# Minibinder interface review: 4-carboxymuconolactone decarboxylase

The target was 4-carboxymuconolactone decarboxylase from Actinomycetes.

Target sequence: MNDRLALGLARQAELAGPDDRRRDTYARVARIAPDLPRLAIEFAWGDIHRRPGLDAARRELVVLGALIALGGVHAQIESHLDSALNAGLSPGELVEAIMQALPYAGFPRVFAAMDLACDVFERRGVVPARPPDMKE

Starting binder sequence: GPLSGGVTRELFDSLLALYREMRDQEPIDPADLAEFYAQVLRLLGAVRDPEVRAAANRLLDLLERRFMPGEGVSEEEIDAAAADYFRRLRDQ

In silico complex, binder last:
Amino acid sequence: MNDRLALGLARQAELAGPDDRRRDTYARVARIAPDLPRLAIEFAWGDIHRRPGLDAARRELVVLGALIALGGVHAQIESHLDSALNAGLSPGELVEAIMQALPYAGFPRVFAAMDLACDVFERRGVVPARPPDMKE
Amino acid sequence: GPLSGGVTRELFDSLLALYREMRDQEPIDPADLAEFYAQVLRLLGAVRDPEVRAAANRLLDLLERRFMPGEGVSEEEIDAAAADYFRRLRDQ
Repeated sequence: MNDRLALGLARQAELAGPDDRRRDTYARVARIAPDLPRLAIEFAWGDIHRRPGLDAARRELVVLGALIALGGVHAQIESHLDSALNAGLSPGELVEAIMQALPYAGFPRVFAAMDLACDVFERRGVVPARPPDMKE
Repeated sequence: GPLSGGVTRELFDSLLALYREMRDQEPIDPADLAEFYAQVLRLLGAVRDPEVRAAANRLLDLLERRFMPGEGVSEEEIDAAAADYFRRLRDQ
């Protein structure tokens, strides 16, 4: 008996933000490709995200970097911004993570990610700490 | 009346049989519980009735929490949510 699904469900549940959109997408897709949501849970969450040697917060930073660089995957970026907050990253740390992608992903993708971060922060009722002025 | 448009009697009977077989085990095997979750999720995509969808989502929420270490979701809570789900799925 394969416990990868149960392990993946446990990890996803631990890090899921408000999850109505993800569940609705999985349910729609499962009508025509039932293995795809199962593989997302088993492989991405159960096999990879659960590996020892890097904590959940750091893993979410890597995931965000990869998704921002892909571009156009707004639902996934938004979902993983939620997961990063649930993993203990602060809104300010997420702003810095998105800023760090700028030299490698370019302005359009970083602006899109920052706009998504605004949406996530508003929905969750959080704000990044006001960054100190560079001169101050 | 009849089962939801995307849910056949065969699918309903199969899901109910899966649930009953899983519940006959002591303790419930987490892999079987995860398979039950996956099947409820799959059928959710075919269900259009808002009340049935709401019942499915309540059940799925409890099942997700049951997988988390230290969560206090009882088998009785899962059984109650499953019974409500199956009743509504059959009746729509």

However plausible they seem, the structures and binding effects described here were all computed, not measured.

## The contact face of binder helices 2 and 3

Step 1 made Leu44→Glu in binder helix 2, where the leucine lay against target Ala27. Predicted binding was greatly reduced relative to the starting design, which remained the reference. The variant could not be placed reliably on the target, but a charge was probably costly on this nonpolar patch.

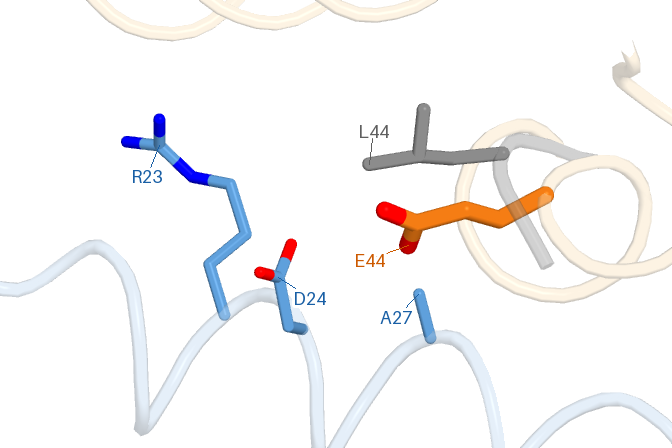
Binder Leu44→Glu is overlaid on the earlier pose, with the old side chain gray, the new one orange, and target Arg23, Asp24 and Ala27 blue. Throughout, dashed lines are the polar contacts of just the one model drawn; some don't hold up in repeat predictions, and the text doesn't count them.

Step 2, Phe67→Glu, replaced a helix 3 ring that covered target Ala6, Leu9 and Ala10. The variant ranked lower. Its bound position was uncertain, though glutamate would be expected to make a poor partner for these hydrophobic residues.

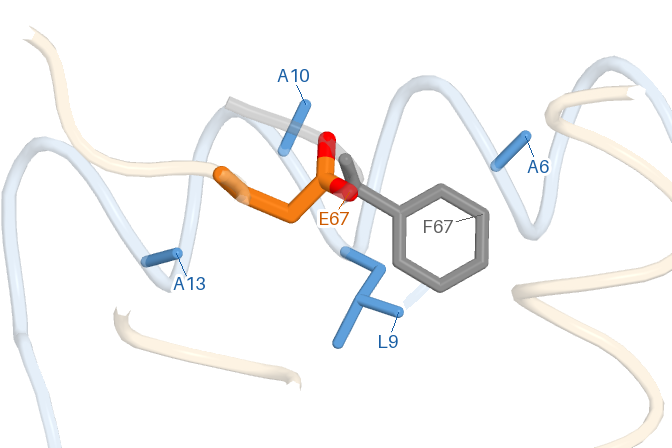
Binder Phe67→Glu is shown with target Ala6, Leu9, Ala10 and Ala13.

In step 3, Ala38→Leu enlarged a helix 2 residue that only grazed target Leu5 and Arg38. Predicted affinity increased sharply, and this variant became the reference. The leucine rested against both residues, probably filling space between the target's leucine and the hydrocarbon stem of its arginine.

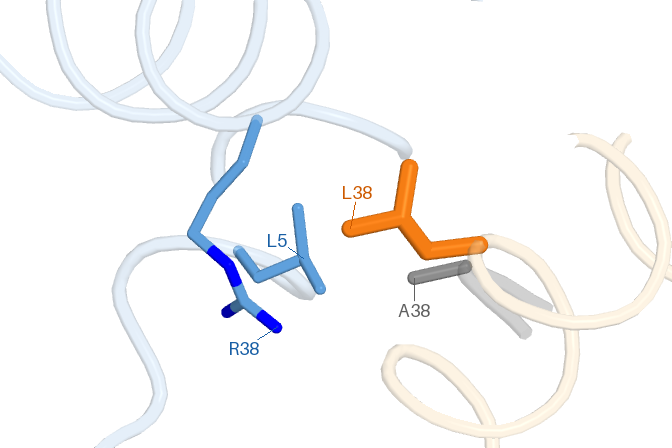
Binder Ala38→Leu is shown with target Leu5 and Arg38.

Step 4 tried Tyr37→Met next door, where the tyrosine leaned on target Leu9. By the model, this design was less likely to bind. Methionine still reached Leu9, so the difference may lie in the broader, more rigid surface of a ring.

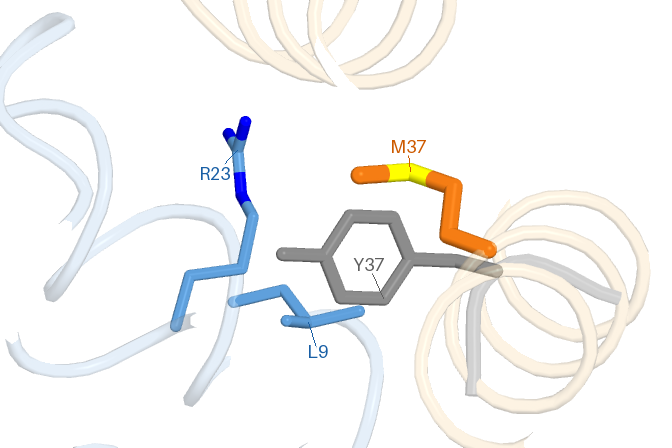
Binder Tyr37→Met appears beside target Leu9 and Arg23.

## Binder helix 1 and the middle to end of helix 2

Step 5 introduced Leu11→Glu in helix 1, where the leucine had no consistent contact with the target. Predicted binding improved, and the mutation joined binder Leu38 in the reference. The glutamate formed a salt bridge with target Arg31, the likely source of the gain. Elsewhere, binder Leu3 met target Ile32, while binder Ala46 settled against target Arg31. Binder Arg42 also came near that arginine, a repulsion the new acid may have offset.

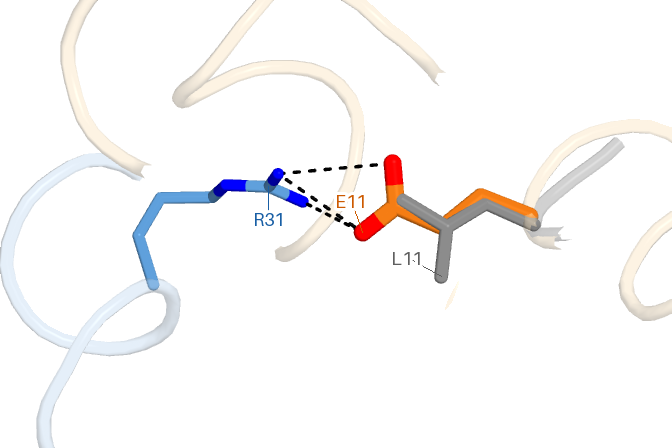
Binder Leu11→Glu is shown with target Arg31.

Step 6, Leu44→Met, changed a leucine that now touched both Arg23 and Ala27 of the target. It ranked worse than the reference. Methionine kept both partners, so the contacts did not explain the drop. Together with step 1, this suggested that leucine's branched shape mattered as well as its nonpolar character.

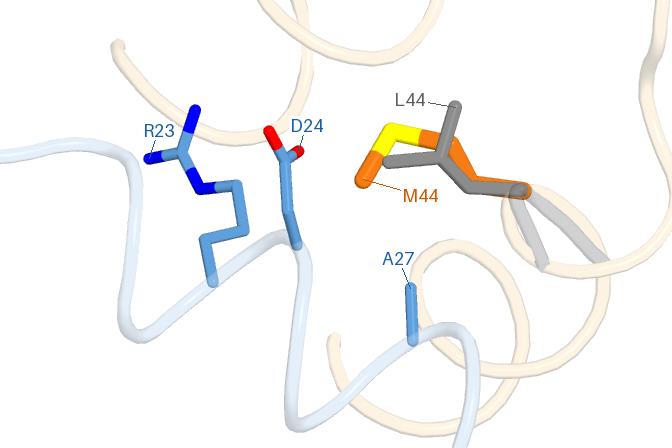
Binder Leu44→Met appears with target Arg23, Asp24 and Ala27.

Gly45→Trp, step 7, altered a helix 2 position in glancing contact with target Ala27, Arg28 and Arg31. Predicted affinity decreased steeply. The tryptophan pressed against Ala27 and Arg28, but binder Arg53 lost its salt bridge to target Asp24, and binder Arg42 was no longer near target Arg31. The bulky ring may have wedged the helices apart, costing more than any relief of repulsion returned.

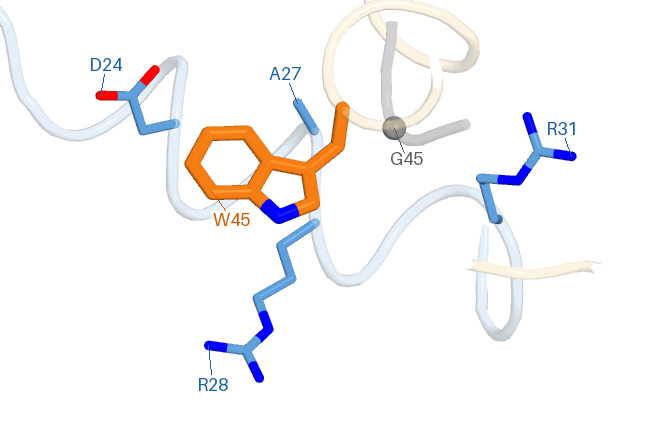
Binder Gly45→Trp is shown among target Asp24, Ala27, Arg28 and Arg31.

Step 8 made the reversion Leu38→Ala, trimming the side chain that lay on target Leu5 and Arg38. The design ranked far lower. Alanine hardly reached either residue, binder Leu41 lost contact with target Tyr26, and binder Pro2 lost its backbone hydrogen bond to target Arg31. This agreed with step 3 and suggested that the leucine also steadied the wider interface.

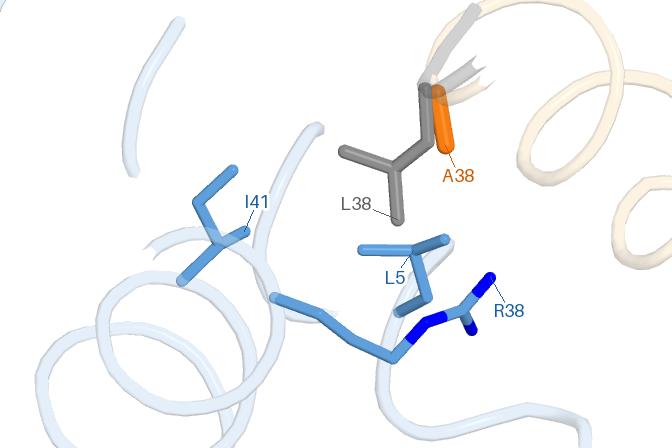
Binder Leu38→Ala appears with target Leu5, Arg38 and Ile41.

## Around target Arg23 and the target's first helix

In step 9, Glu64→Gln neutralized a helix 3 residue that formed a salt bridge with target Arg23. Predicted binding was essentially unchanged, and the reference kept glutamate. On the target, the glutamine hydrogen-bonded to Gln12, Arg23 and the Leu9 backbone, and touched Leu9 and Ala13. Binder Met68 also reached target Glu14. These contacts plausibly made up for the lost charge pair.

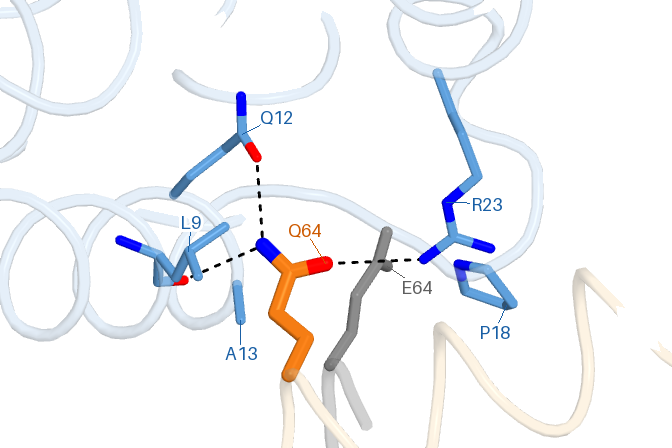
Binder Glu64→Gln is shown with target Leu9, Gln12, Ala13, Pro18 and Arg23.

Step 10 placed Ala34→Val in helix 2, where the alanine sat against target Leu5 and Ala6. Predicted affinity decreased. Valine kept those neighbours, and binder Glu64 and Met68 gained contacts with target Ala13 and Glu14, respectively. No lost contact accounted for the result, but valine's branching may have suited the helix or the available space less well.

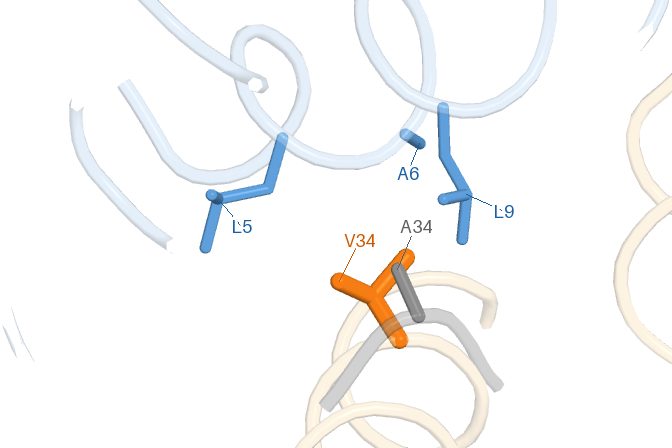
Binder Ala34→Val appears beside target Leu5, Ala6 and Leu9.

Step 11, Asn57→Asp, put a charge on a helix 3 residue that hydrogen-bonded to target Arg23. The model judged the variant less likely to bind. Aspartate made a salt bridge with Arg23, while binder Ala46 lost touch with target Arg31. With binder Asp61 and Glu64 already paired to Arg23, another acid may have concentrated too much negative charge.

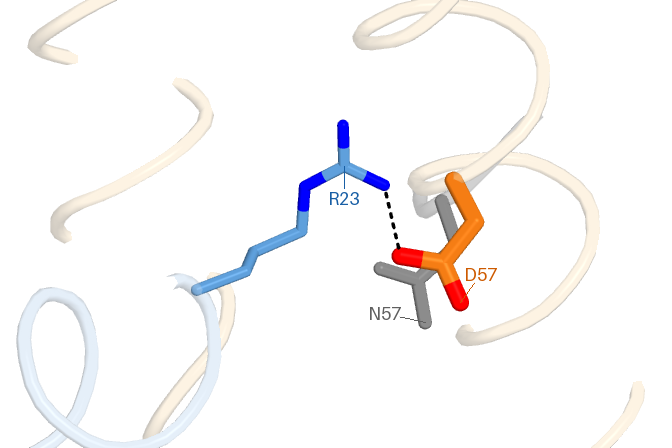
Binder Asn57→Asp is shown with target Arg23.

Step 12 exchanged the same hydrogen-bonding asparagine for a longer acid, Asn57→Glu. This also ranked below the reference. The glutamate lay near target Asp24 instead of bonding to Arg23, apparently trading a favourable contact for repulsion.

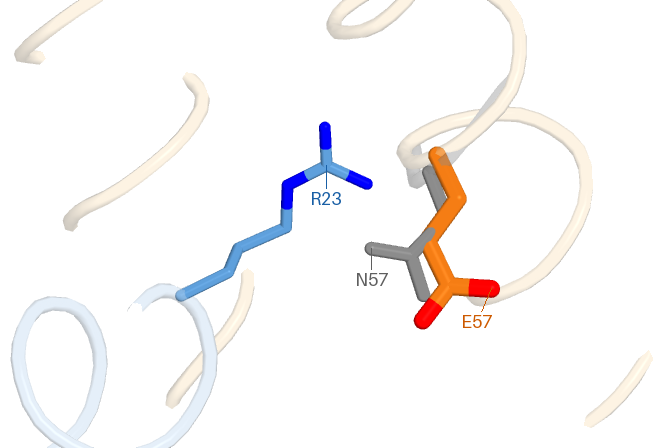
Binder Asn57→Glu appears beside target Arg23.

## The flanks and centre of the interface

In step 13, Glu11→Asp shortened the helix 1 side chain that paired with target Arg31. Predicted binding was reduced. Aspartate held no lasting contact with the target, much like the original leucine, so the position seemed to need both negative charge and reach.

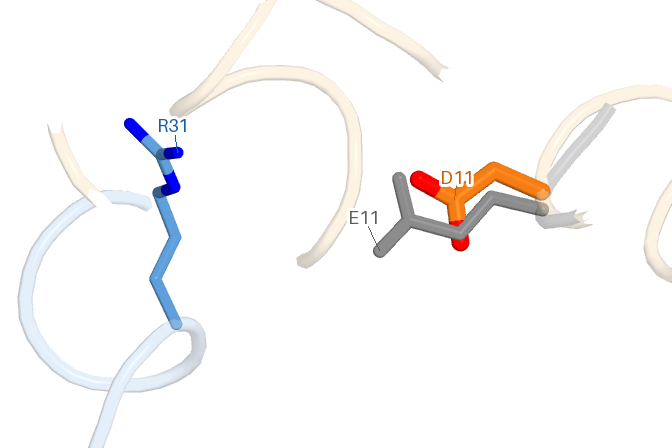
Binder Glu11→Asp is shown with target Arg31.

Step 14 made Leu60→Asp in helix 3, where the leucine lay along target Arg23. The variant ranked far worse. Aspartate only brushed the arginine, and binder Glu64, Arg65 and Met68 all came against target Pro18, suggesting a local rearrangement. The leucine had probably covered the arginine's nonpolar stem, which a short acid could not do.

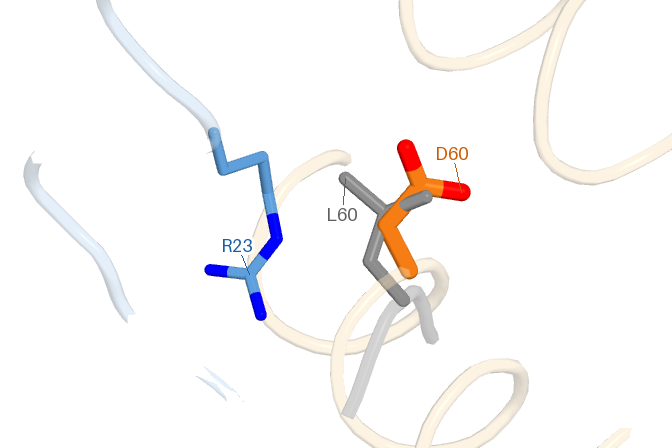
Binder Leu60→Asp appears with target Arg23.

Pro30→Met, step 15, changed a residue at the start of helix 2 that skimmed target Ala6. The ranking stayed about level, and the mutation was not carried forward. Methionine made equally marginal contact, although binder Met68 picked up target Glu14. The position was probably too peripheral for this exchange to matter.

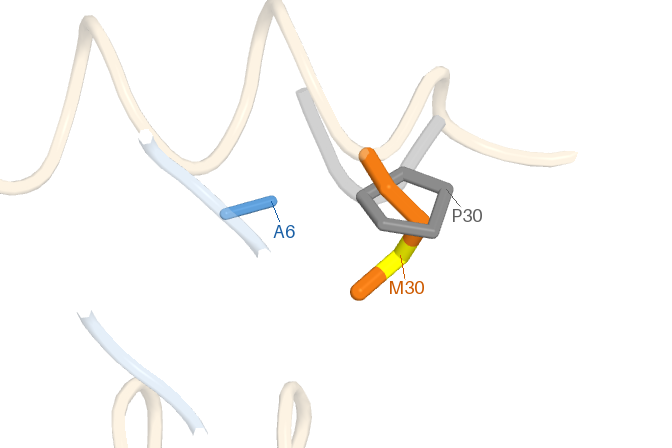
Binder Pro30→Met is shown with target Ala6.

Step 16, Asn57→Tyr, put an aromatic ring in place of the amide bonded to target Arg23. Predicted affinity decreased. Tyrosine lay against target Asp20 and Arg23 and hydrogen-bonded to target Asp24, but binder Leu44 lost contact with Arg23, as did binder Ala46 with target Arg31. All three replacements pointed to a preference for a small, neutral, polar residue here.

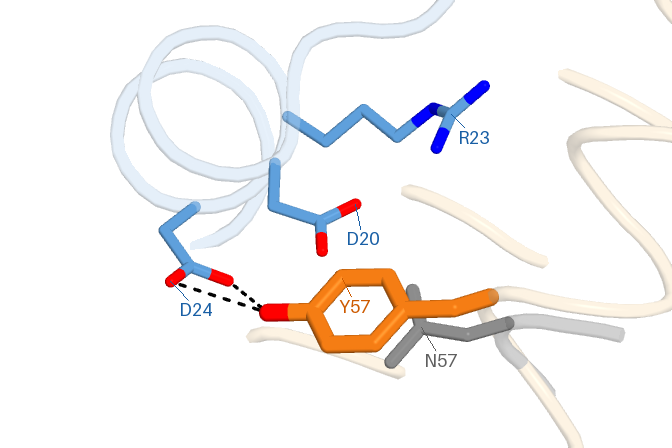
Binder Asn57→Tyr appears with target Asp20, Arg23 and Asp24.

## The interface as a whole

The best design was the reference set in step 5, carrying Leu11→Glu + Ala38→Leu. It ranked far higher than the start, and its interface was predicted with confidence.

Final binder sequence: GPLSGGVTREEFDSLLALYREMRDQEPIDPADLAEFYLQVLRLLGAVRDPEVRAAANRLLDLLERRFMPGEGVSEEEIDAAAADYFRRLRDQ

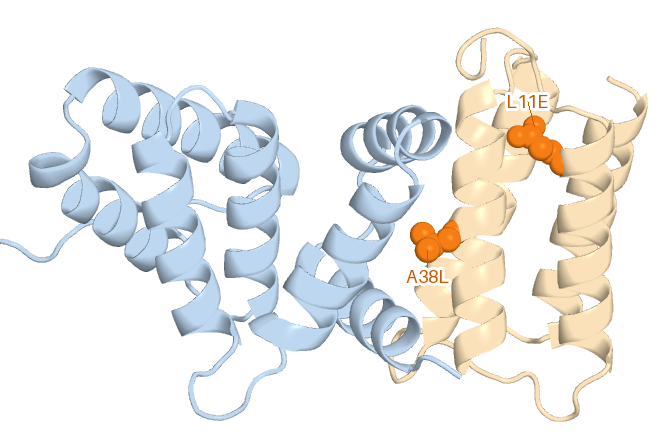
The final complex is shown with the target pale blue, the binder pale orange, and the side chains from Leu11→Glu + Ala38→Leu as orange spheres.

Along the target's first helix, the predictions favoured hydrophobic cover: a leucine at binder position 38 against target Leu5, aromatic rings at 37 and 67 against target Leu9, and a small alanine at 34. Around target Arg23 and Ala27, they favoured leucines at binder positions 44 and 60, with glycine at 45 and neutral asparagine at 57. Binder Leu41 shared this patch but was never varied.

Charge was favoured at binder position 11, where glutamate was long enough to reach target Arg31, whereas position 64 accepted either glutamate or glutamine. The salt bridges from binder Glu35, Arg53 and Asp61 to target Arg38, Asp24 and Arg23, respectively, were modelled but not tested by mutation.

The predictions argued against acids at binder positions 44, 57, 60 and 67, added bulk at 34, 45 and 57, methionine at 37 and 44, and shorter side chains at 11 and 38. Although the site was rich in arginine, the model preferred a binder that kept its nonpolar contacts snug and added negative charge only at the edge.